# Fitting a minibinder to a bacterial ArsR-type protein

How can a small helical protein cover a nonpolar patch bordered by both positive and negative charges? This site on a bacterial HTH arsR-type domain-containing protein poses that problem for an 84-residue minibinder. Every structure and outcome here is a computational prediction, with no assay behind it.

Target sequence: MTMVAGPPWDGLDKIIHVRARLGIVASLAARGAMSFGDLKETLEMSDGNLSVHVRTLEEAGYLEVTKEFVRRRPRTTMRLTTRGEQAFRDYVDCLESIVSPNNKR

Starting binder: MSRDERGEILARWLKGQMRLEREARARGIEPPPFDPALLELVASLRELAALPPGSPERRRYAAQVARRNAREVEEAREALRRAR

Co-folded model of the target and the binder:
């Protein structure tokens, strides 16, 4: 059960505030670019589930997908865009304000 | 500027949370509430961020948070195994 909605909860980025998508964004922020396979293993997601969420983040402009050929094998690599990095920072800042609204002066 | 340890802690915590969700749903049990658990983690991340970057104290606290998170996930998974 989620907590009651309202400010500041309404300020949380709905694209990011989903378990899987927050996991993807946090992983890329921490580790930089990751292959689809590495990200899948890191989060223990199925191919289909990961693909759906990656597409959502890409459509929001939060990550970019590069398809390339590495050592004669296709490889899909994801990384946060500048917009995605900023959105993640804003998301964490919003959560921190919920936890302690008067902490910063 | 690196935010590696907070992002890493969050990513690993989310892995545990997603595992709990999958296991609970496979048993027909409602998974633990996400939002309260996330806020508790964020409170720990704020405490971590208040420690000097690169300090031994910050590294030790980050390790403590990671261990606590792992322990909580395992305890929740055991509770799921005991549930009908």

Each candidate makes substitutions in the working design, the best binder so far, and is compared with it. Substitutions carry forward only where stated.

## E8R, K15Y, R46Y

What follows from a charge reversal in helix 1 and tyrosines in helices 1 and 2? The predicted loss is large. Binder E8 and K15 originally form salt bridges with target R31 and E44, while binder R46 rests against target E96 and V99. The candidate cannot be placed reliably, so disrupted charge pairing is only a plausible cause.

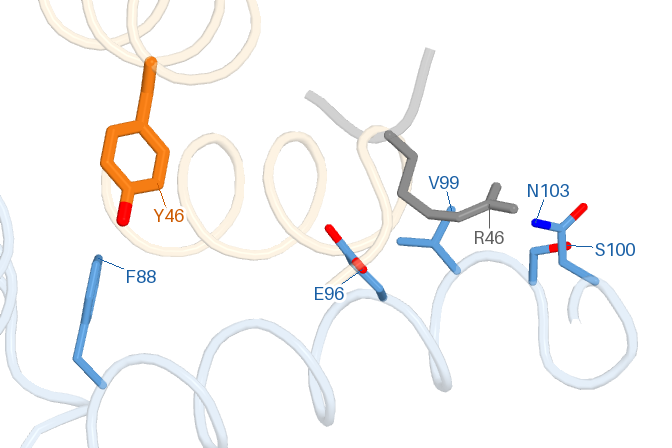
R46Y overlaid on the earlier pose, with the old side chain gray, the new one orange and target residues, including E96 and V99, blue. In every panel, a dashed line is a polar contact in that particular model; a bond that most other predictions lack is treated as absent in the text.

## A11I, R68E

How does a larger side chain in helix 1 fare alongside a charge reversal in helix 3? The candidate is superior by the score and becomes the working design. Like alanine, binder I11 touches target A26 and S27, perhaps covering these small residues more fully. Position 68 makes no lasting contact either way. Elsewhere, the binder's P32 backbone gains a hydrogen bond to target R19. Neither substitution can be credited alone.

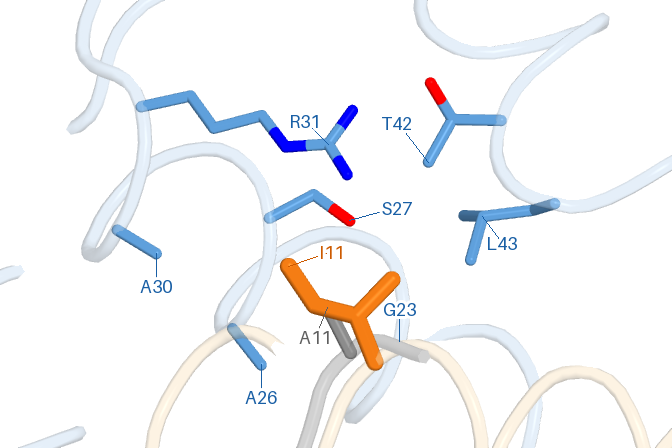
A11I beside target A26 and S27.

## L14F, L38F

What if two interface leucines become phenylalanines? Predicted binding is much weaker. Binder L14 lies against target L22 and G23, and binder L38 against target L22 and L95. No dependable pose emerges with the rings, which may be too bulky here.

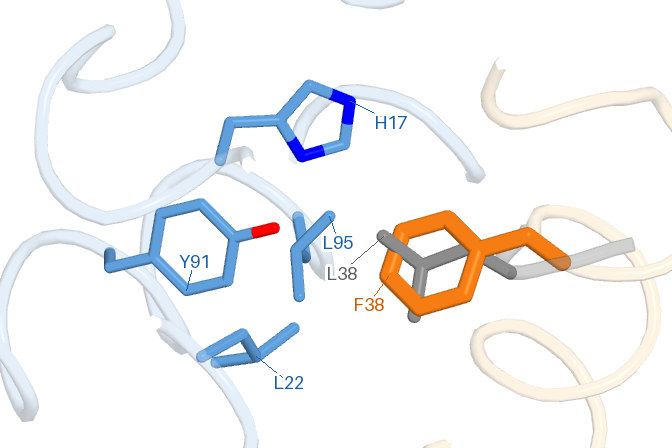
L38F near target L22, Y91 and L95.

## K15D, R19E

What does turning two basic residues in helix 1 acidic do? It brings a large predicted loss. Both originally pair with target E44, which acids would be expected to repel. The binder docks differently, its D15 hydrogen-bonding to target H17 and its E19 finding no stable partner.

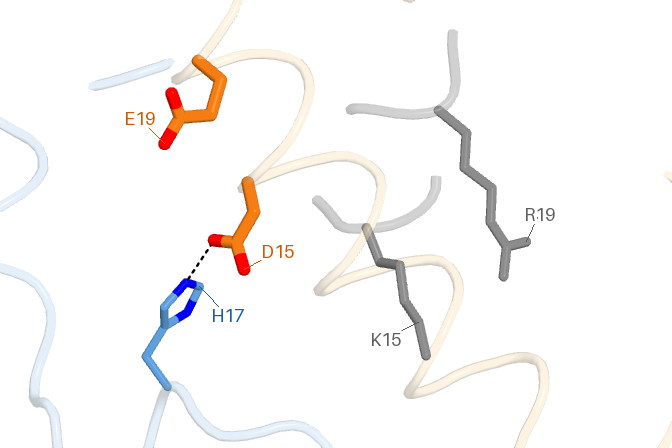
K15D and R19E with target H17, the old binder overlaid on the new pose.

## E8A, E21H, R46K

How does the binder respond to replacing two glutamates and an arginine? The result is far inferior by the score, with no trustworthy pose. In the working design, binder E8, E21 and R46 form salt bridges with target R31, R19 and E96, respectively. Lysine preserves the positive charge, so the missing acids are reasonable suspects.

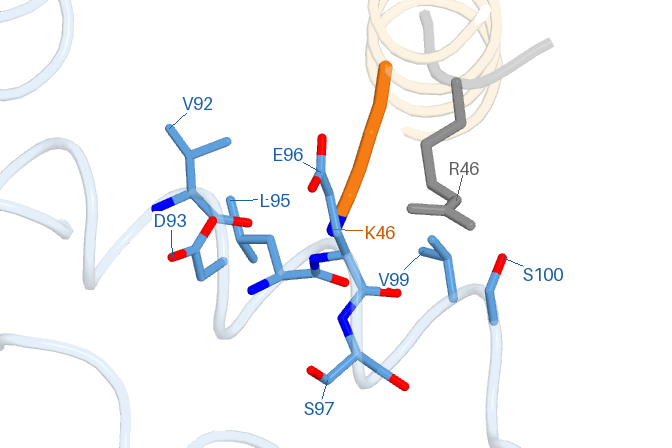
R46K overlaid on the earlier pose near target E96 and S100.

## L38G, L39Y

What happens when neighboring leucines in helix 2 become glycine and tyrosine? Modelled binding is much weaker. The leucines together cover target W9, L22, L95, I98 and V99. The pose shifts and neither replacement keeps a steady contact, suggesting that this nonpolar coverage helps seat the helix.

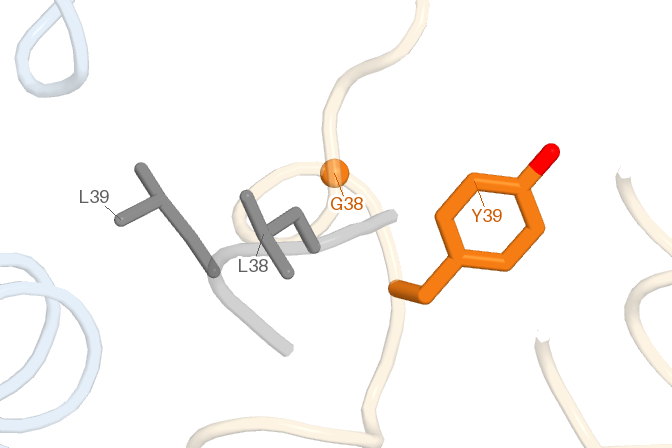
L38G and L39Y, with the old binder overlaid on the new pose.

## I11Q, F34E

How do polar side chains fare at two nonpolar positions? A large predicted loss follows, and the binder shifts. Its Q11 only grazes target A26 and S27, where isoleucine sat closely. Binder F34 lay against target H17 and R19, whereas its replacement pairs with that arginine and touches the target's N-terminus. The new salt bridge apparently cannot make up for lost packing.

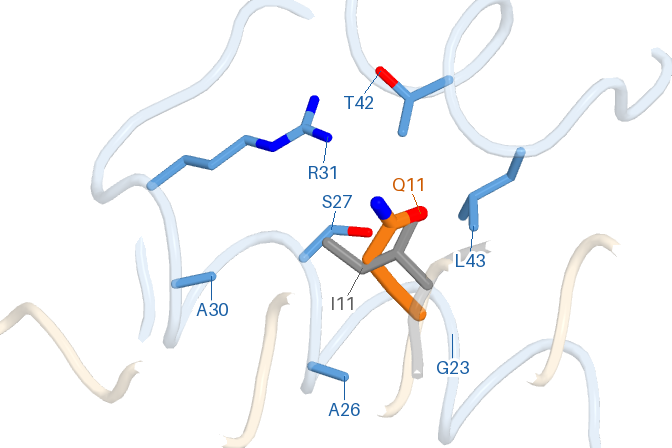
I11Q near target A26, S27 and L43.

## D4N, E8I, E21N

What comes of neutralizing three binder acids? The candidate is far inferior by the score and has no reliable placement. Binder D4, in a loop, only brushes target A30, but the glutamates pair with target R31 and R19. Losing those salt bridges seems the likelier explanation.

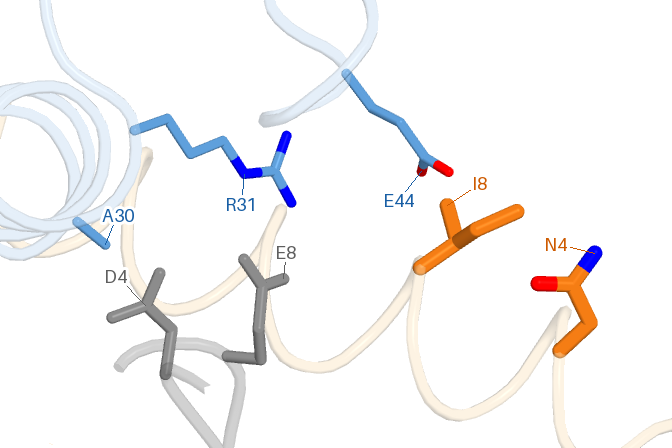
D4N and E8I overlaid on the earlier pose near target A30 and R31.

## F34Y, D35I

What if the start of helix 2 gains a hydroxyl and loses an acid? Predicted binding is far weaker, and the pose is uncertain. Binder F34 normally meets target H17 and R19, while binder D35 touches target W9 and hydrogen-bonds to target H17. Isoleucine's side chain cannot make that bond, though the tyrosine may also contribute.

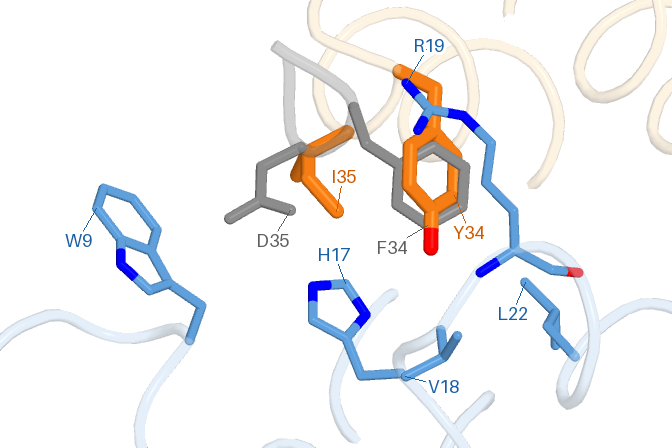
F34Y and D35I beside target W9, H17 and R19.

## R19E, L39V

How does a charge reversal combine with a shorter nonpolar side chain? The pair gives a large predicted loss and no credible pose. Binder R19 had paired with target E44, and binder L39 had reached target W9, I98 and V99. Repulsion, reduced reach or both could be responsible.

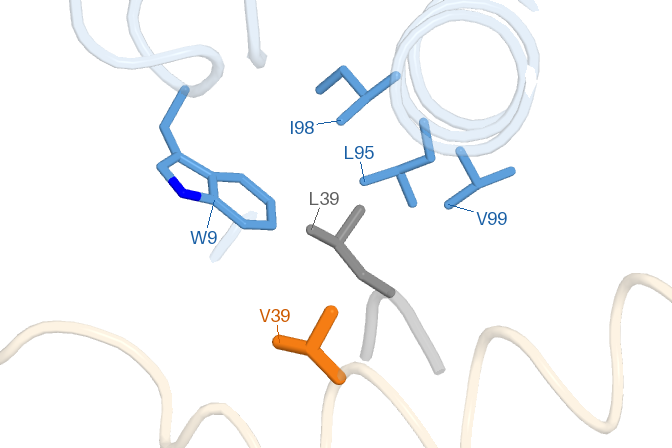
L39V overlaid on the earlier pose near target W9, I98 and V99.

## V42I, E72R, V73I

What do two valine-to-isoleucine substitutions and a charge reversal produce? They yield a predicted gain, and all three enter the working design. Binder I42 keeps valine's contacts with target L95, E96 and V99, possibly filling the space better. Positions 72 and 73, in helix 3, have no steady target partners before or after. The contacts do not settle which substitution matters.

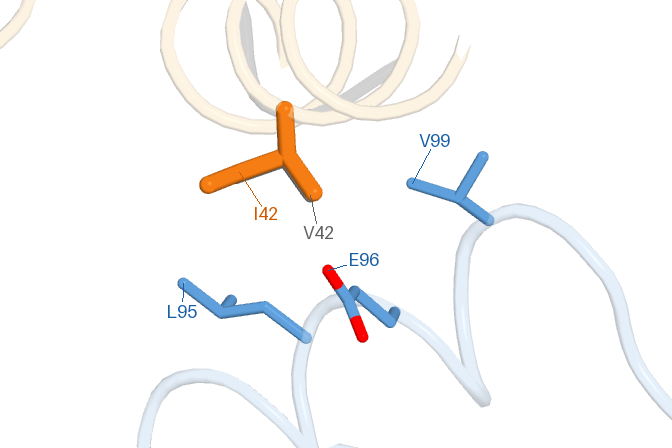
V42I against target L95, E96 and V99.

## G7I, M18L

What is the effect of two branched side chains in helix 1? Predicted binding is essentially unchanged, so the working design stays. Binder I7 meets target A26 and A30, where glycine only skimmed the latter, but binder L10 loses target A26, perhaps offsetting this. Binder L18 retains methionine's partners, target R19, A20, L43 and M45.

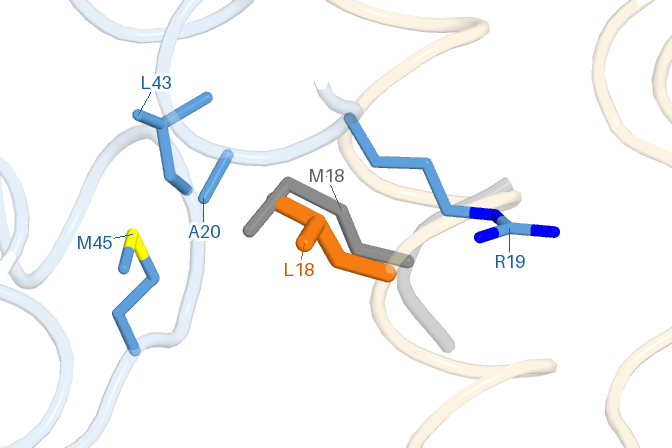
M18L among target R19, A20, L43 and M45.

## E8R, I11V, E21R

What if helix 1 trades two glutamates for arginines and an isoleucine for valine? By the score, this is far inferior. Positive charges replace the partners of target R31 and R19, and valine offers less bulk to target A26 and S27. Repulsion is plausible, although there is no reliable pose to inspect.

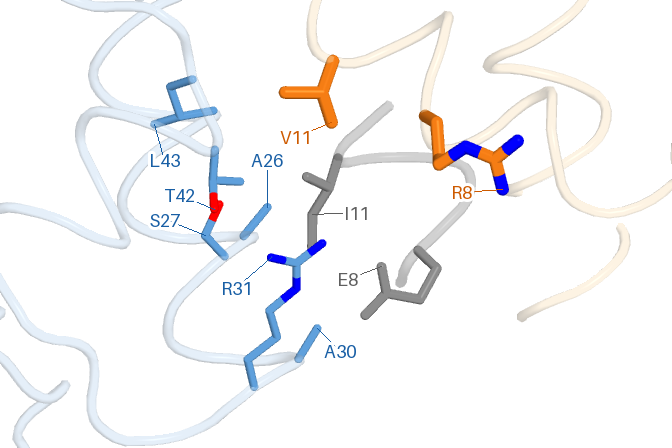
I11V and E8R overlaid on the earlier pose near target A26, S27 and R31.

## K15H, Q17R, M18F

How does helix 1 respond to two rings and an added arginine? Computed binding is much weaker, in a different pose. Binder position 15 loses target E44, and position 17 loses its faint touch on target R19. Binder F18 meets target W9 instead of the patch around target L43 and M45, which may accommodate a rigid ring poorly.

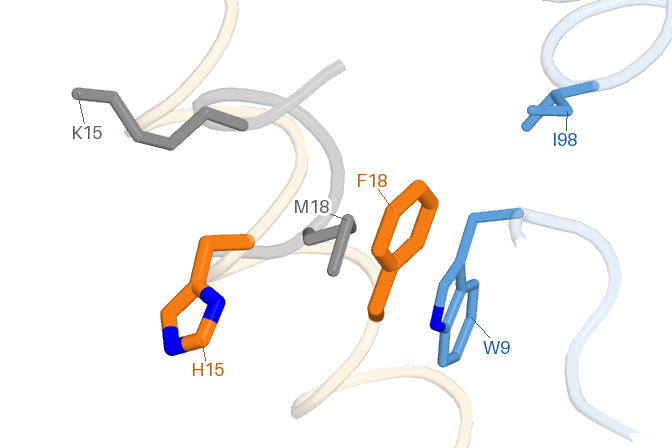
M18F and K15H with target W9 and I98, the old binder overlaid on the new pose.

## L14M, F34L, P36V

What results from exchanging three nonpolar residues for others? The outcome is a predicted loss. Binder M14 adds target R19 to leucine's contacts, and binder V36 newly reaches target M3. However, binder L34 lacks the ring's contact with target H17, and binder I11 loses target A26. The new contacts may be worth less than the old.

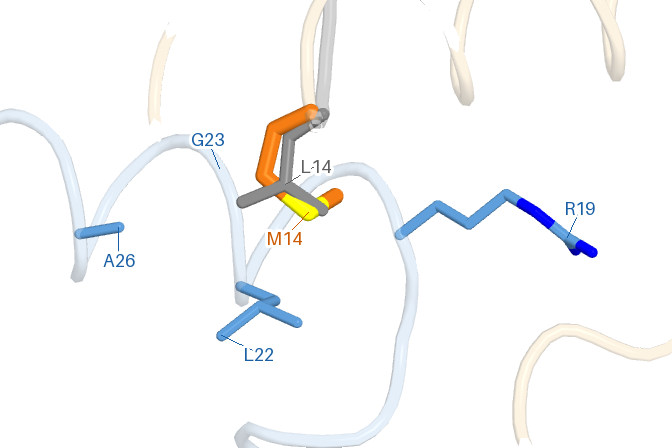
L14M beside target R19, L22 and G23.

## M18A, L41A, I42V

What does trimming three nonpolar side chains do? It makes predicted binding far weaker. Binder A18 merely grazes target R19, giving up methionine's broad patch, and binder V42 no longer reaches target V99. Position 41 has no steady target contact either way, so any effect there may come through the binder's fold.

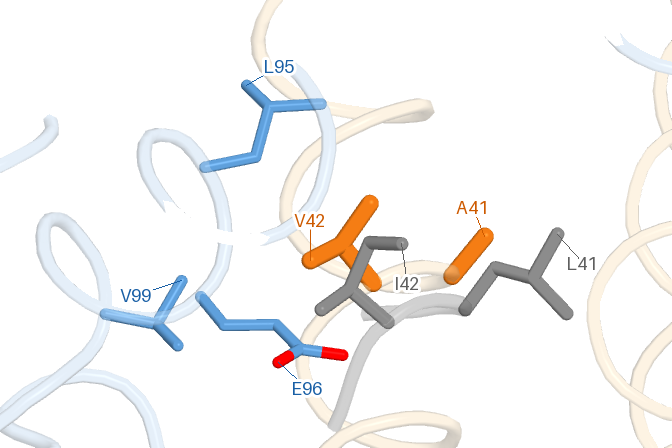
I42V and L41A with target L95, E96 and V99.

## R46M, A63R

What if helix 2 loses an arginine and helix 3 gains one? The candidate is about level by the score and is not kept. Binder M46 still touches target E96, trading a hydrogen bond to target S100 for contact with target V99. Position 63 remains without a regular partner. A charge at binder position 46 appears dispensable here.

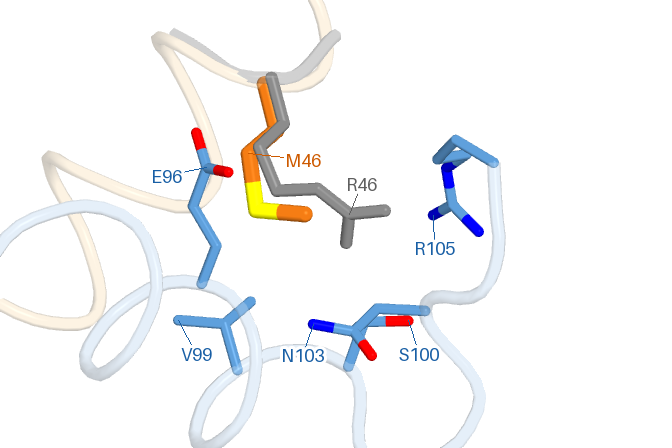
R46M near target E96, V99 and S100.

## R19I, E21T, D35M

How do neutral replacements fare at three charged interface positions? They are inferior by the score. Binder I19 touches target E44 and binder T21 hydrogen-bonds to target R19, each in place of a salt bridge. Binder M35 exchanges target W9 and H17 for target L12 and L95. Together, these contacts seem a poorer match than the originals.

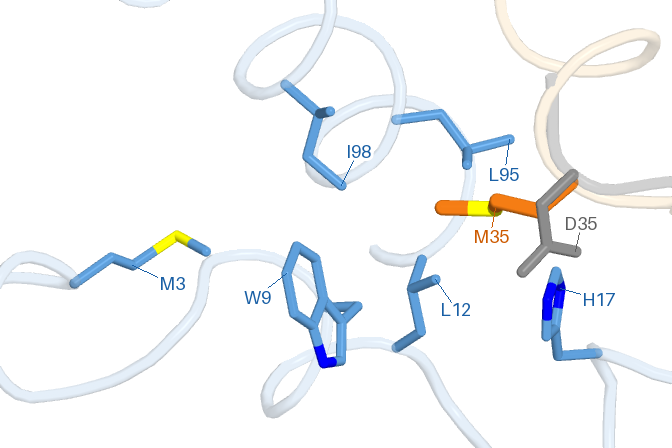
D35M among target W9, L12, H17 and L95.

## The resulting design

The best design overall carries A11I, V42I, R68E, E72R and V73I. It is far superior to the start by the score, and its interface is predicted with confidence.

Final sequence: MSRDERGEILIRWLKGQMRLEREARARGIEPPPFDPALLELIASLRELAALPPGSPERRRYAAQVARENARRIEEAREALRRAR

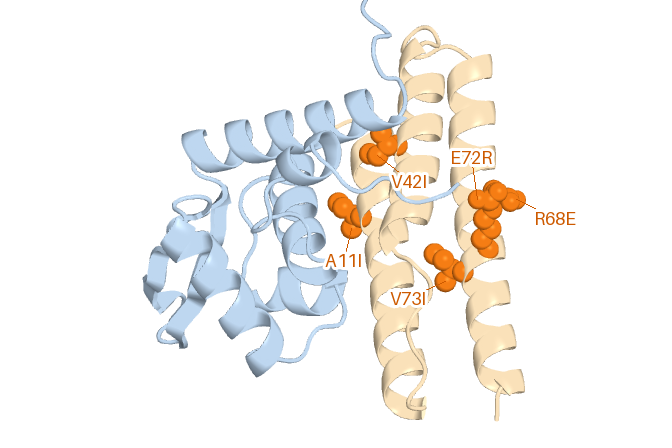
The final complex, with the target pale blue, the binder pale orange and side chains that differ from the start as orange spheres.

## What does this target want from a binder?

The predictions favor a nonpolar core spanning two helices, although every candidate combines substitutions, so individual preferences remain inferences. In binder helix 1, I11 covers target A26 and S27, leucine fills position 14, and methionine or leucine suits position 18. In helix 2, binder F34 meets target H17 and R19, while binder L38, L39 and I42 cover the surface around target L95 and V99.

Around that core, the predictions favor complementary polar groups: acids at binder positions 8 and 21 for target R31 and R19, bases at binder positions 15 and 19 for target E44, and aspartate at binder position 35 for target H17. Binder R22 also pairs with target E44 but is untested, and position 46 accepts arginine or methionine.

They disfavor reversing or removing the paired charges in helix 1, placing phenylalanine at binder positions 14, 18 or 38, and making core side chains much smaller or polar.